Our target was a bacterial restriction endonuclease, or possibly one domain of it, with this sequence: MENGLSIGKDNVVSLVTDKGVGDLLKPLSKEIFLFDSYVAGTTHLDDDSVLNEIKKGDKLTLRREDNKFDANAILVLTSENKKLGYVPEKDNIVFSRLMDAGKLLVAKINRIDHKGSFTQINIGIYLVDF

We began from a helical minibinder of 81 residues: PPDGPLTEEERRWGLTMVDLYAVVQENAEEGEEAAIDNFFEGFFSSQARHLIAQGRARTPEEAERRLREQIAYGKEEAARQ

Predicted structure:
Amino acid sequence: MENGLSIGKDNVVSLVTDKGVGDLLKPLSKEIFLFDSYVAGTTHLDDDSVLNEIKKGDKLTLRREDNKFDANAILVLTSENKKLGYVPEKDNIVFSRLMDAGKLLVAKINRIDHKGSFTQINIGIYLVDF
Amino acid sequence: PPDGPLTEEERRWGLTMVDLYAVVQENAEEGEEAAIDNFFEGFFSSQARHLIAQGRARTPEEAERRLREQIAYGKEEAARQ
């Protein structure tokens, strides 16, 4: 059976597949590796319980922050929007410029090391390319 | 080890990196040029390690050579567009 949207005789949506409008609206995208980094500031979290909830392979959200101490600040958040820390200041200049120019960046956890009271979180930063 | 003509993926990567570099430089603030260039030097080392981990290169030198070929392609192609 050939696929198609059968909703309209007015030719508004007649070219959509049987799988629905979503298939025509899904962009082709890929994640392009940019940089190996880590999460800074994990010792300064108001709620550090998140450090025991993360695991290797978790996809993380990167968000620009209006921050008077670092104009280039980039928050690192879990998929539940819980704060993990920041992209390190030494690495964030290029990523902040890309994000401010409208590029979509994501991060993924490569490794988590619990070193006593310190948790080291290594991440890869990727460009989502449409 | 990679040899021969660049793949479609490698050509796309080269074009993408040229665009990213241009975007960053166009949006750089005064005095940031050296820091941005220094970041991109470390970037190639990171990319080389990534290629080796994927089995796409045997040594950092081989990986960096192949990455520079992709950048050169991207620069030439961007100039034509």

The site on the target had two parts. One was made of strands and included Ile32, Phe33, Leu34, Phe35 and Asp36. The other was a helix bearing Val94, Arg97 and Leu98, with Lys103 in the loop beyond it. The binder laid its first two helices across this surface.

All the structures and binding changes here were computed, not observed in an experiment. Each variant was made from, and compared with, the best design up to that point, which I'll call the template. Mutations were always in the binder.

## Variant 1: positions 46 and 50

The predicted effect of histidine in place of Ser46, together with arginine in place of His50, was favorable. Both sat on the second helix. Serine had offered only a hydrogen bond to the backbone of the target's Asp36. Histidine kept that bond and also lay against Phe33, Phe35 and Asp36, while arginine preserved the contact with Phe33. The broader packing may have helped, though neither mutation was tested alone. This became the template.

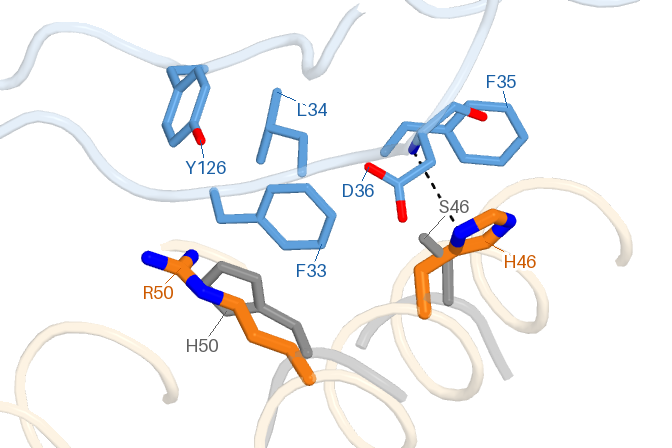
Histidine in place of Ser46 and arginine in place of His50, with old side chains gray, new ones orange, and target residues including Phe33, Phe35 and Asp36 blue. Dashes in these pictures mark polar contacts in a single prediction; the text counts only contacts that most of the models share.

## Variant 2: position 24

For glutamate in place of Val24, the computed call was worse. This first-helix position still met the target's Val94, Arg97 and Leu98, and even gained a salt bridge to Arg97. But the binder shifted, and its Phe39 and Phe40 lost packing against the target's helix. A charge beside such nonpolar residues probably cost more than the bridge repaid.

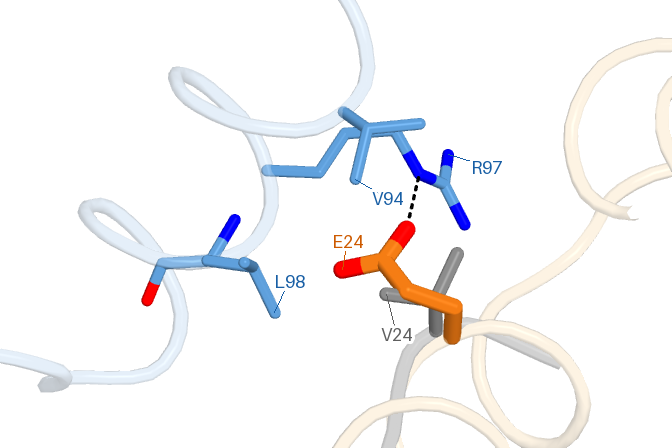
Glutamate in place of Val24 by the target's Val94, Arg97 and Leu98, with the old binder overlaid on the new pose.

## Variant 3: position 47

For predicted binding, asparagine in place of Gln47 was detrimental. Both amides only grazed the target around Phe33, so the local contacts explained little. Next door, the binder's His46 lost its hydrogen bond to the target's backbone, which may have contributed.

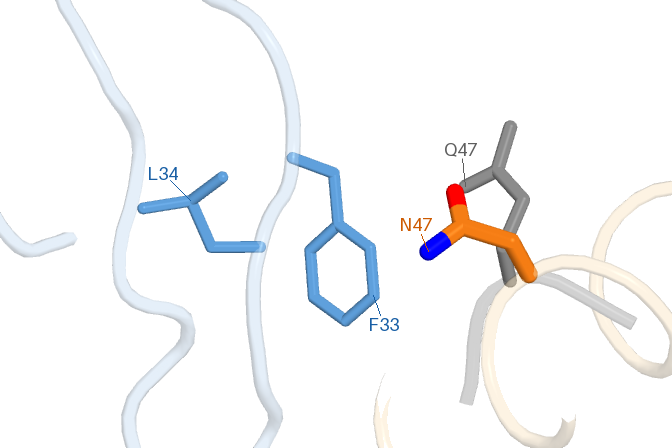
Asparagine in place of Gln47, near the target's Phe33 and Leu34.

## Variant 4: positions 20 and 43

The modelled effect of histidine in place of both Leu20 and Phe43 was strongly detrimental. Leucine, on the first helix, had nestled among the target's Leu34, Leu98, Lys103 and Leu127, and histidine lost Lys103. At position 43, histidine gained a hydrogen bond to the target's Leu34 backbone but gave up Val94 and Phe95. Polar rings were presumably poor substitutes on this oily surface.

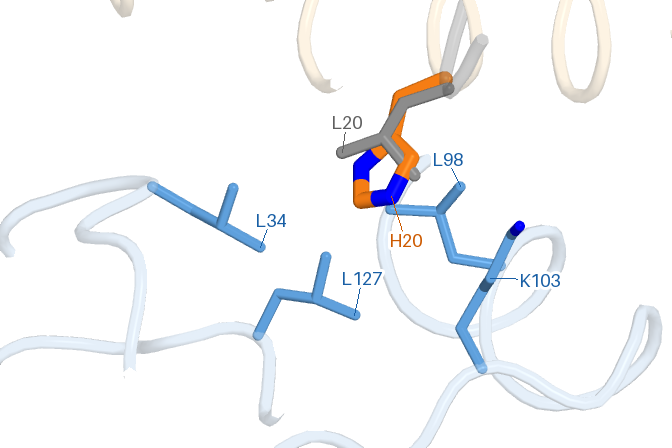
Histidine in place of Leu20, among the target's Leu34, Leu98, Lys103 and Leu127.

## Variant 5: positions 47 and 54

For lysine in place of Gln47 with threonine in place of Gln54, the predicted call was better. Lysine's long chain rested on the target's Phe33, which glutamine had only brushed, while position 54 had no lasting contact either way. Meanwhile, the binder's Arg50 gained a salt bridge to the target's Asp36 and a hydrogen bond to Asn110, so some of the benefit may have been indirect. Both mutations were carried forward.

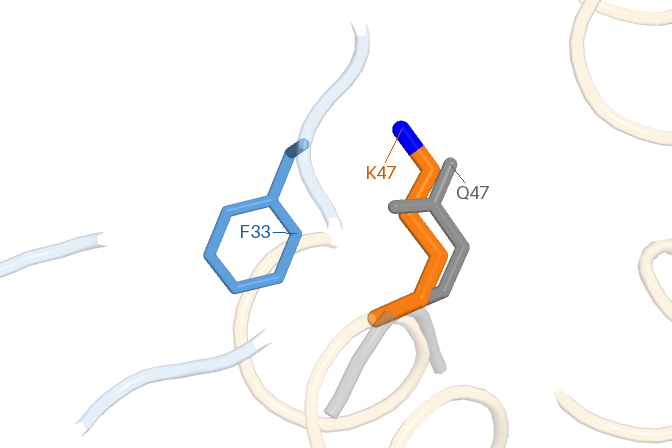
Lysine in place of Gln47, beside the target's Phe33.

## Variant 6: position 77

For computed binding, tyrosine in place of Glu77 was neutral. The position lay on the third helix, where neither side chain steadily engaged the target. The template stayed as it was.

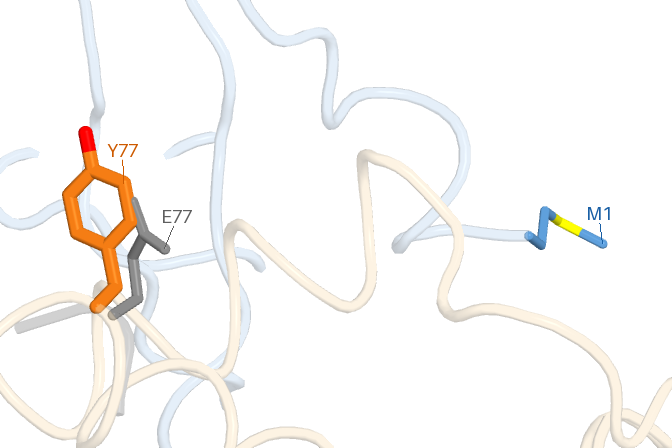
Tyrosine in place of Glu77, shown with the target's Met1.

## Variant 7: positions 24 and 46

The predicted effect of methionine in place of Val24 and valine in place of His46 was neutral. Methionine added contact with the target's Arg97. Valine still covered the target's Phe33, Phe35 and Asp36, although without histidine's hydrogen bond. Gains and losses may have cancelled, and neither mutation was kept.

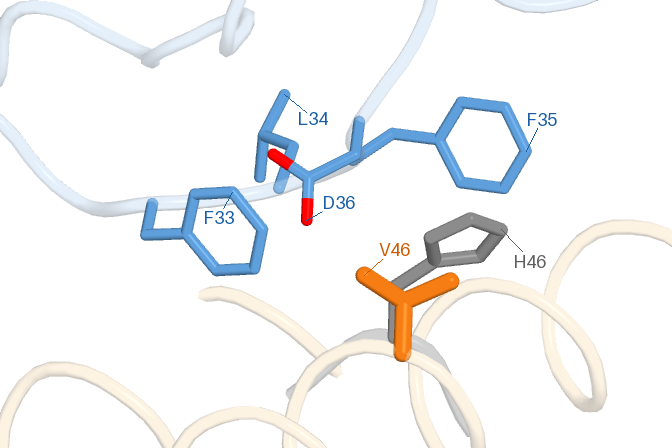
Valine in place of His46, along the target's strand from Phe33 to Asp36.

## Variant 8: positions 20 and 39

For lysine in place of Leu20 and tyrosine in place of Phe39, the modelled call was far worse. Lysine lost the target's Leu34 and brought a positive charge close to its Lys103. Tyrosine reached the backbone of the target's Lys90 with a hydrogen bond but left Phe35 and Phe95. Repulsion and lost nonpolar packing were both plausible causes.

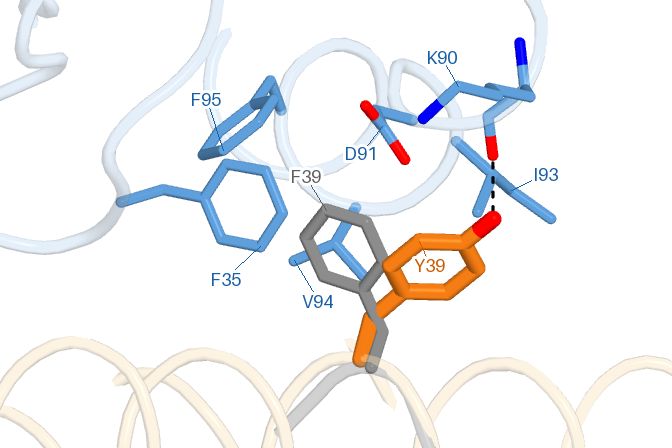
Tyrosine in place of Phe39, with target residues including Phe35, Lys90, Val94 and Phe95.

## Variant 9: positions 32 and 50

For predicted binding, glutamine in place of Glu32 with serine in place of Arg50 was highly detrimental. Glutamine still touched the target's Ile93 but, being uncharged, lost the salt bridge to Arg97. The short serine kept none of arginine's contacts with the target's Phe33, Asp36, Asn110 and Tyr126. The second helix thus lost a likely anchor on each part of the site.

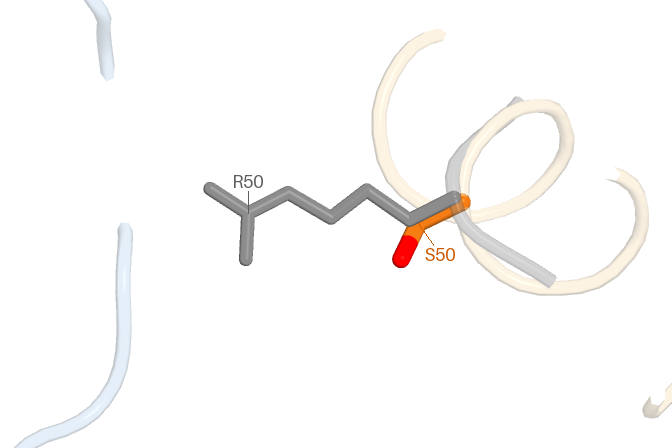
Serine in place of Arg50, with the old binder overlaid on the new pose and no target residue near enough to draw.

## Variant 10: positions 16 and 42

The computed effect of tryptophan in place of Thr16 and isoleucine in place of Gly42 was severely detrimental. Both added contacts: tryptophan stayed on the target's Ile32 and hydrogen-bonded to Asp129, and isoleucine leaned on Phe35. Yet the binder moved, and its Leu20 parted from the target's Leu34 and Lys103. The extra bulk may have disturbed the existing fit.

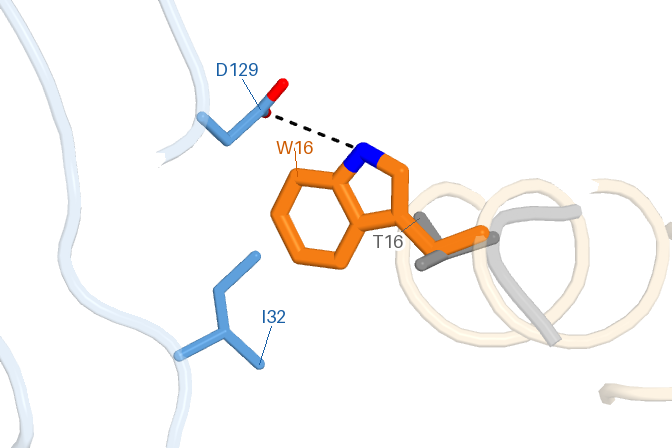
Tryptophan in place of Thr16 by the target's Ile32 and Asp129, with the old binder overlaid on the new pose.

## Variant 11: positions 39 and 50

For tryptophan in place of Phe39 and alanine in place of Arg50, the predicted call was much worse. Tryptophan retained most of phenylalanine's packing and hydrogen-bonded to the target's Asp91. Alanine, however, made no stable contact, and the binder shifted. Losing arginine's network could have been responsible, as could fitting in the larger ring.

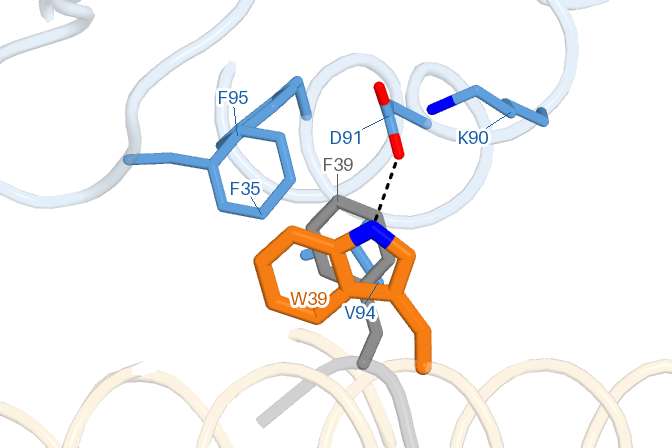
Tryptophan in place of Phe39, with target residues including Phe35, Asp91, Val94 and Phe95.

## Variant 12: position 23

For modelled binding, methionine in place of Val23 was detrimental. Valine had lightly touched the target's Leu98, Ala101 and Lys103. Methionine settled against Lys103, but the binder's Leu20, one turn away, lost the target's Leu34. Perhaps the longer chain unseated its neighbor.

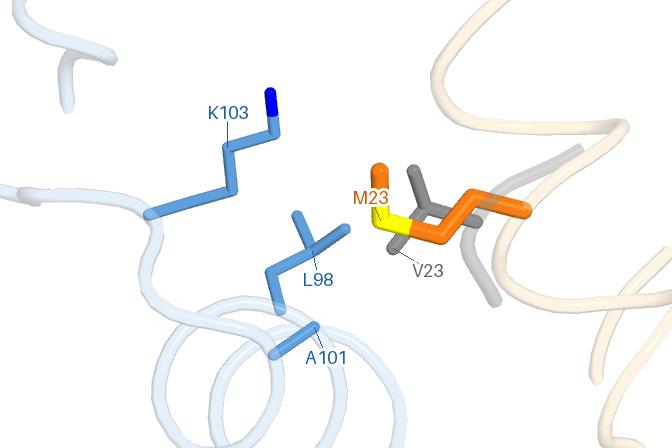
Methionine in place of Val23, near the target's Leu98, Ala101 and Lys103.

## Variant 13: position 20

The predicted effect of arginine in place of Leu20 was strongly detrimental. Like lysine earlier, arginine lost the target's Leu34 and put a positive charge beside Lys103, and this time the binder shifted. Because the mutation came alone, it suggested more directly that this patch suited a nonpolar side chain.

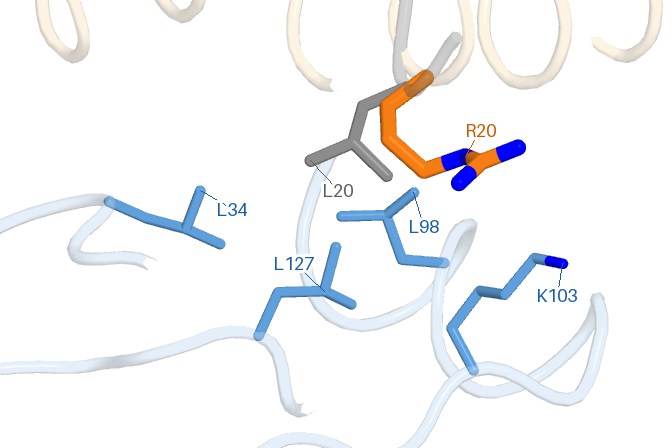
Arginine in place of Leu20, among the target's Leu34, Leu98, Lys103 and Leu127.

## Variant 14: positions 46 and 50

For tyrosine in place of His46 and phenylalanine in place of Arg50, the computed call was far worse. Of histidine's partners on the target, tyrosine kept only Phe33. Phenylalanine could not reproduce arginine's polar bonds and found no lasting contact at all. Large aromatic rings apparently fitted poorly here, despite the target's own phenylalanines.

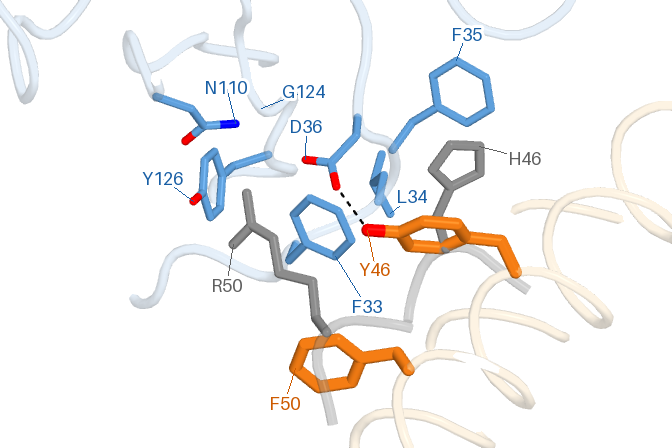
Tyrosine in place of His46 and phenylalanine in place of Arg50, with target residues including Phe33, Asp36, Asn110 and Tyr126.

## Variant 15: position 39

For predicted binding, alanine in place of Phe39 was beneficial. The ring had touched the target's Phe35, Asp91, Val94 and Phe95, whereas alanine reached only Val94, now joined there by the binder's Ile36. A smaller side chain may have let the second helix settle more comfortably, though the contacts alone did not explain the gain. This became the template.

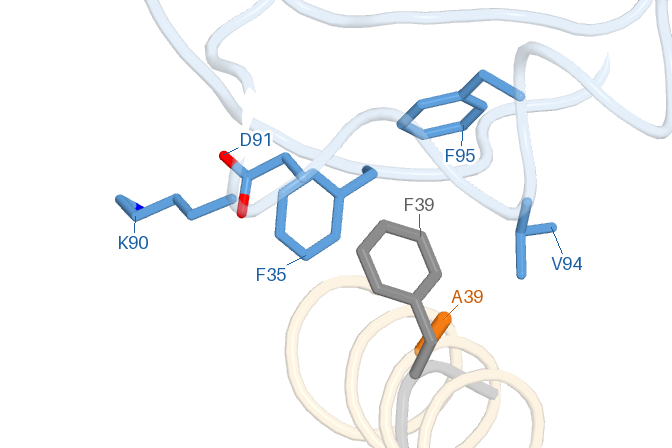
Alanine in place of Phe39, with target residues including Phe35, Asp91, Val94 and Phe95.

## Variant 16: positions 42 and 50

The modelled effect of arginine in place of Gly42 and tyrosine in place of Arg50 was highly detrimental. The new arginine lay on the target's Phe35 and formed a salt bridge with Asp91, but also approached the positive Lys90. Tyrosine kept the target's Phe33 while losing the bonds to Asp36, Asn110 and Tyr126. The new bridge seemingly could not replace that network.

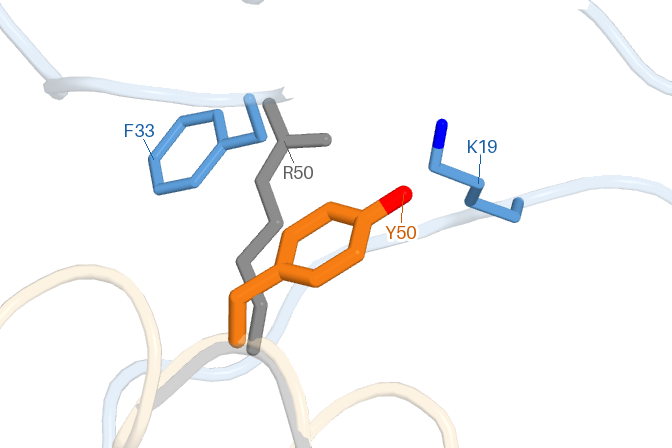
Tyrosine in place of Arg50 by the target's Lys19 and Phe33, with the old binder overlaid on the new pose.

## Variant 17: positions 12 and 20

For tyrosine in place of Arg12 and methionine in place of Leu20, the predicted call was much worse. Arginine had rested on the target's Lys30 and Ile32 and formed a salt bridge with Asp129, and tyrosine did none of this. Methionine left leucine's patch for the target's Val94. The binder adopted a different pose, probably because its first helix had lost both footholds.

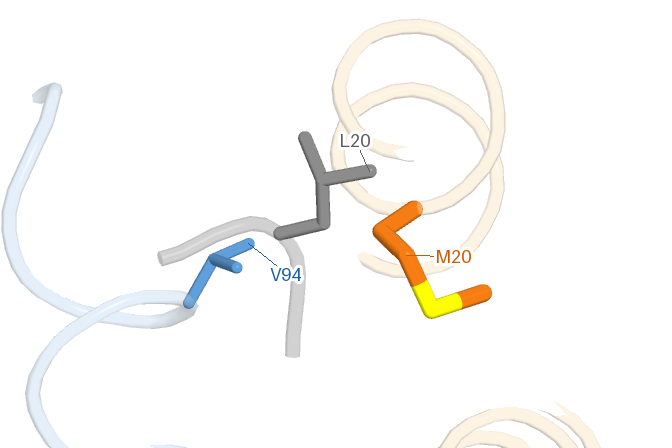
Methionine in place of Leu20 by the target's Val94, with the old binder overlaid on the new pose.

## Variant 18: position 46

For computed binding, tyrosine in place of His46 was severely detrimental. It gained a hydrogen bond to the target's Asp36 but lost Phe35. The binder's Lys47 also came off the target's Phe33, and the binder's Arg50 lost its bonds to Asp36 and Tyr126. The larger ring may have crowded these neighbors and competed for Asp36.

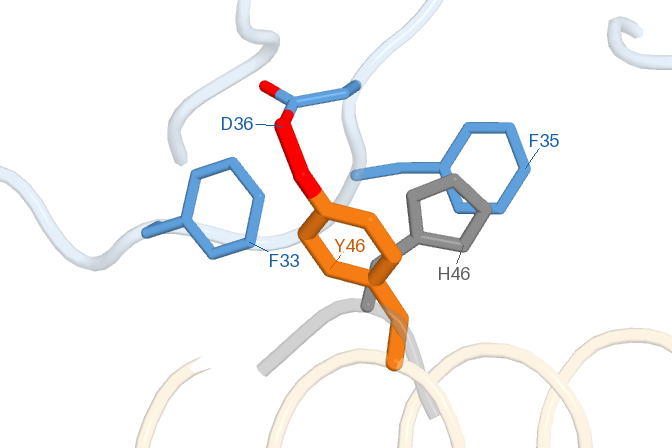
Tyrosine in place of His46, beside the target's Phe33, Phe35 and Asp36.

## What the predictions favored

The best design was variant 15, predicted to bind far better than the start. It carried alanine in place of Phe39, histidine in place of Ser46, lysine in place of Gln47, arginine in place of His50 and threonine in place of Gln54.

Its sequence was: PPDGPLTEEERRWGLTMVDLYAVVQENAEEGEEAAIDNAFEGFFSHKARRLIATGRARTPEEAERRLREQIAYGKEEAARQ

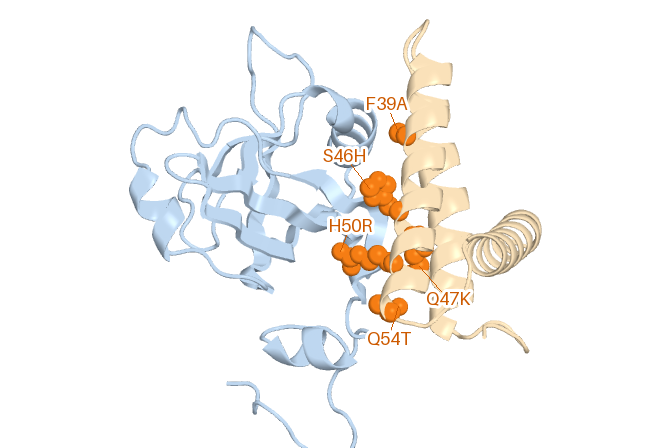
The whole final complex, with the target pale blue, the binder pale orange and the side chains that differ from the start as orange spheres.

So what did this target want? At the center, the predictions favored nonpolar side chains: the binder's Leu20 among the target's leucines, the binder's Val24 against the target's helix, and its Phe43 spanning strand and helix. Around them lay complementary charges, with the binder's Arg12, Asp19 and Glu32 facing the target's Asp129, Lys103 and Arg97, although none of those was tested alone.

Along the target's strand, they favored a modestly sized residue at binder position 46, a chain long enough to reach the target's Phe33 at 47, and arginine at 50. Every variant that removed that arginine fared far worse, though each carried a second mutation. At position 39, small alanine beat phenylalanine.

They argued against polar or charged residues at 20, glutamate at 24, methionine at 23 and tyrosine at 46. More broadly, a new hydrogen bond or salt bridge tended not to pay when it came at the expense of the central packing or the network around the binder's Arg50.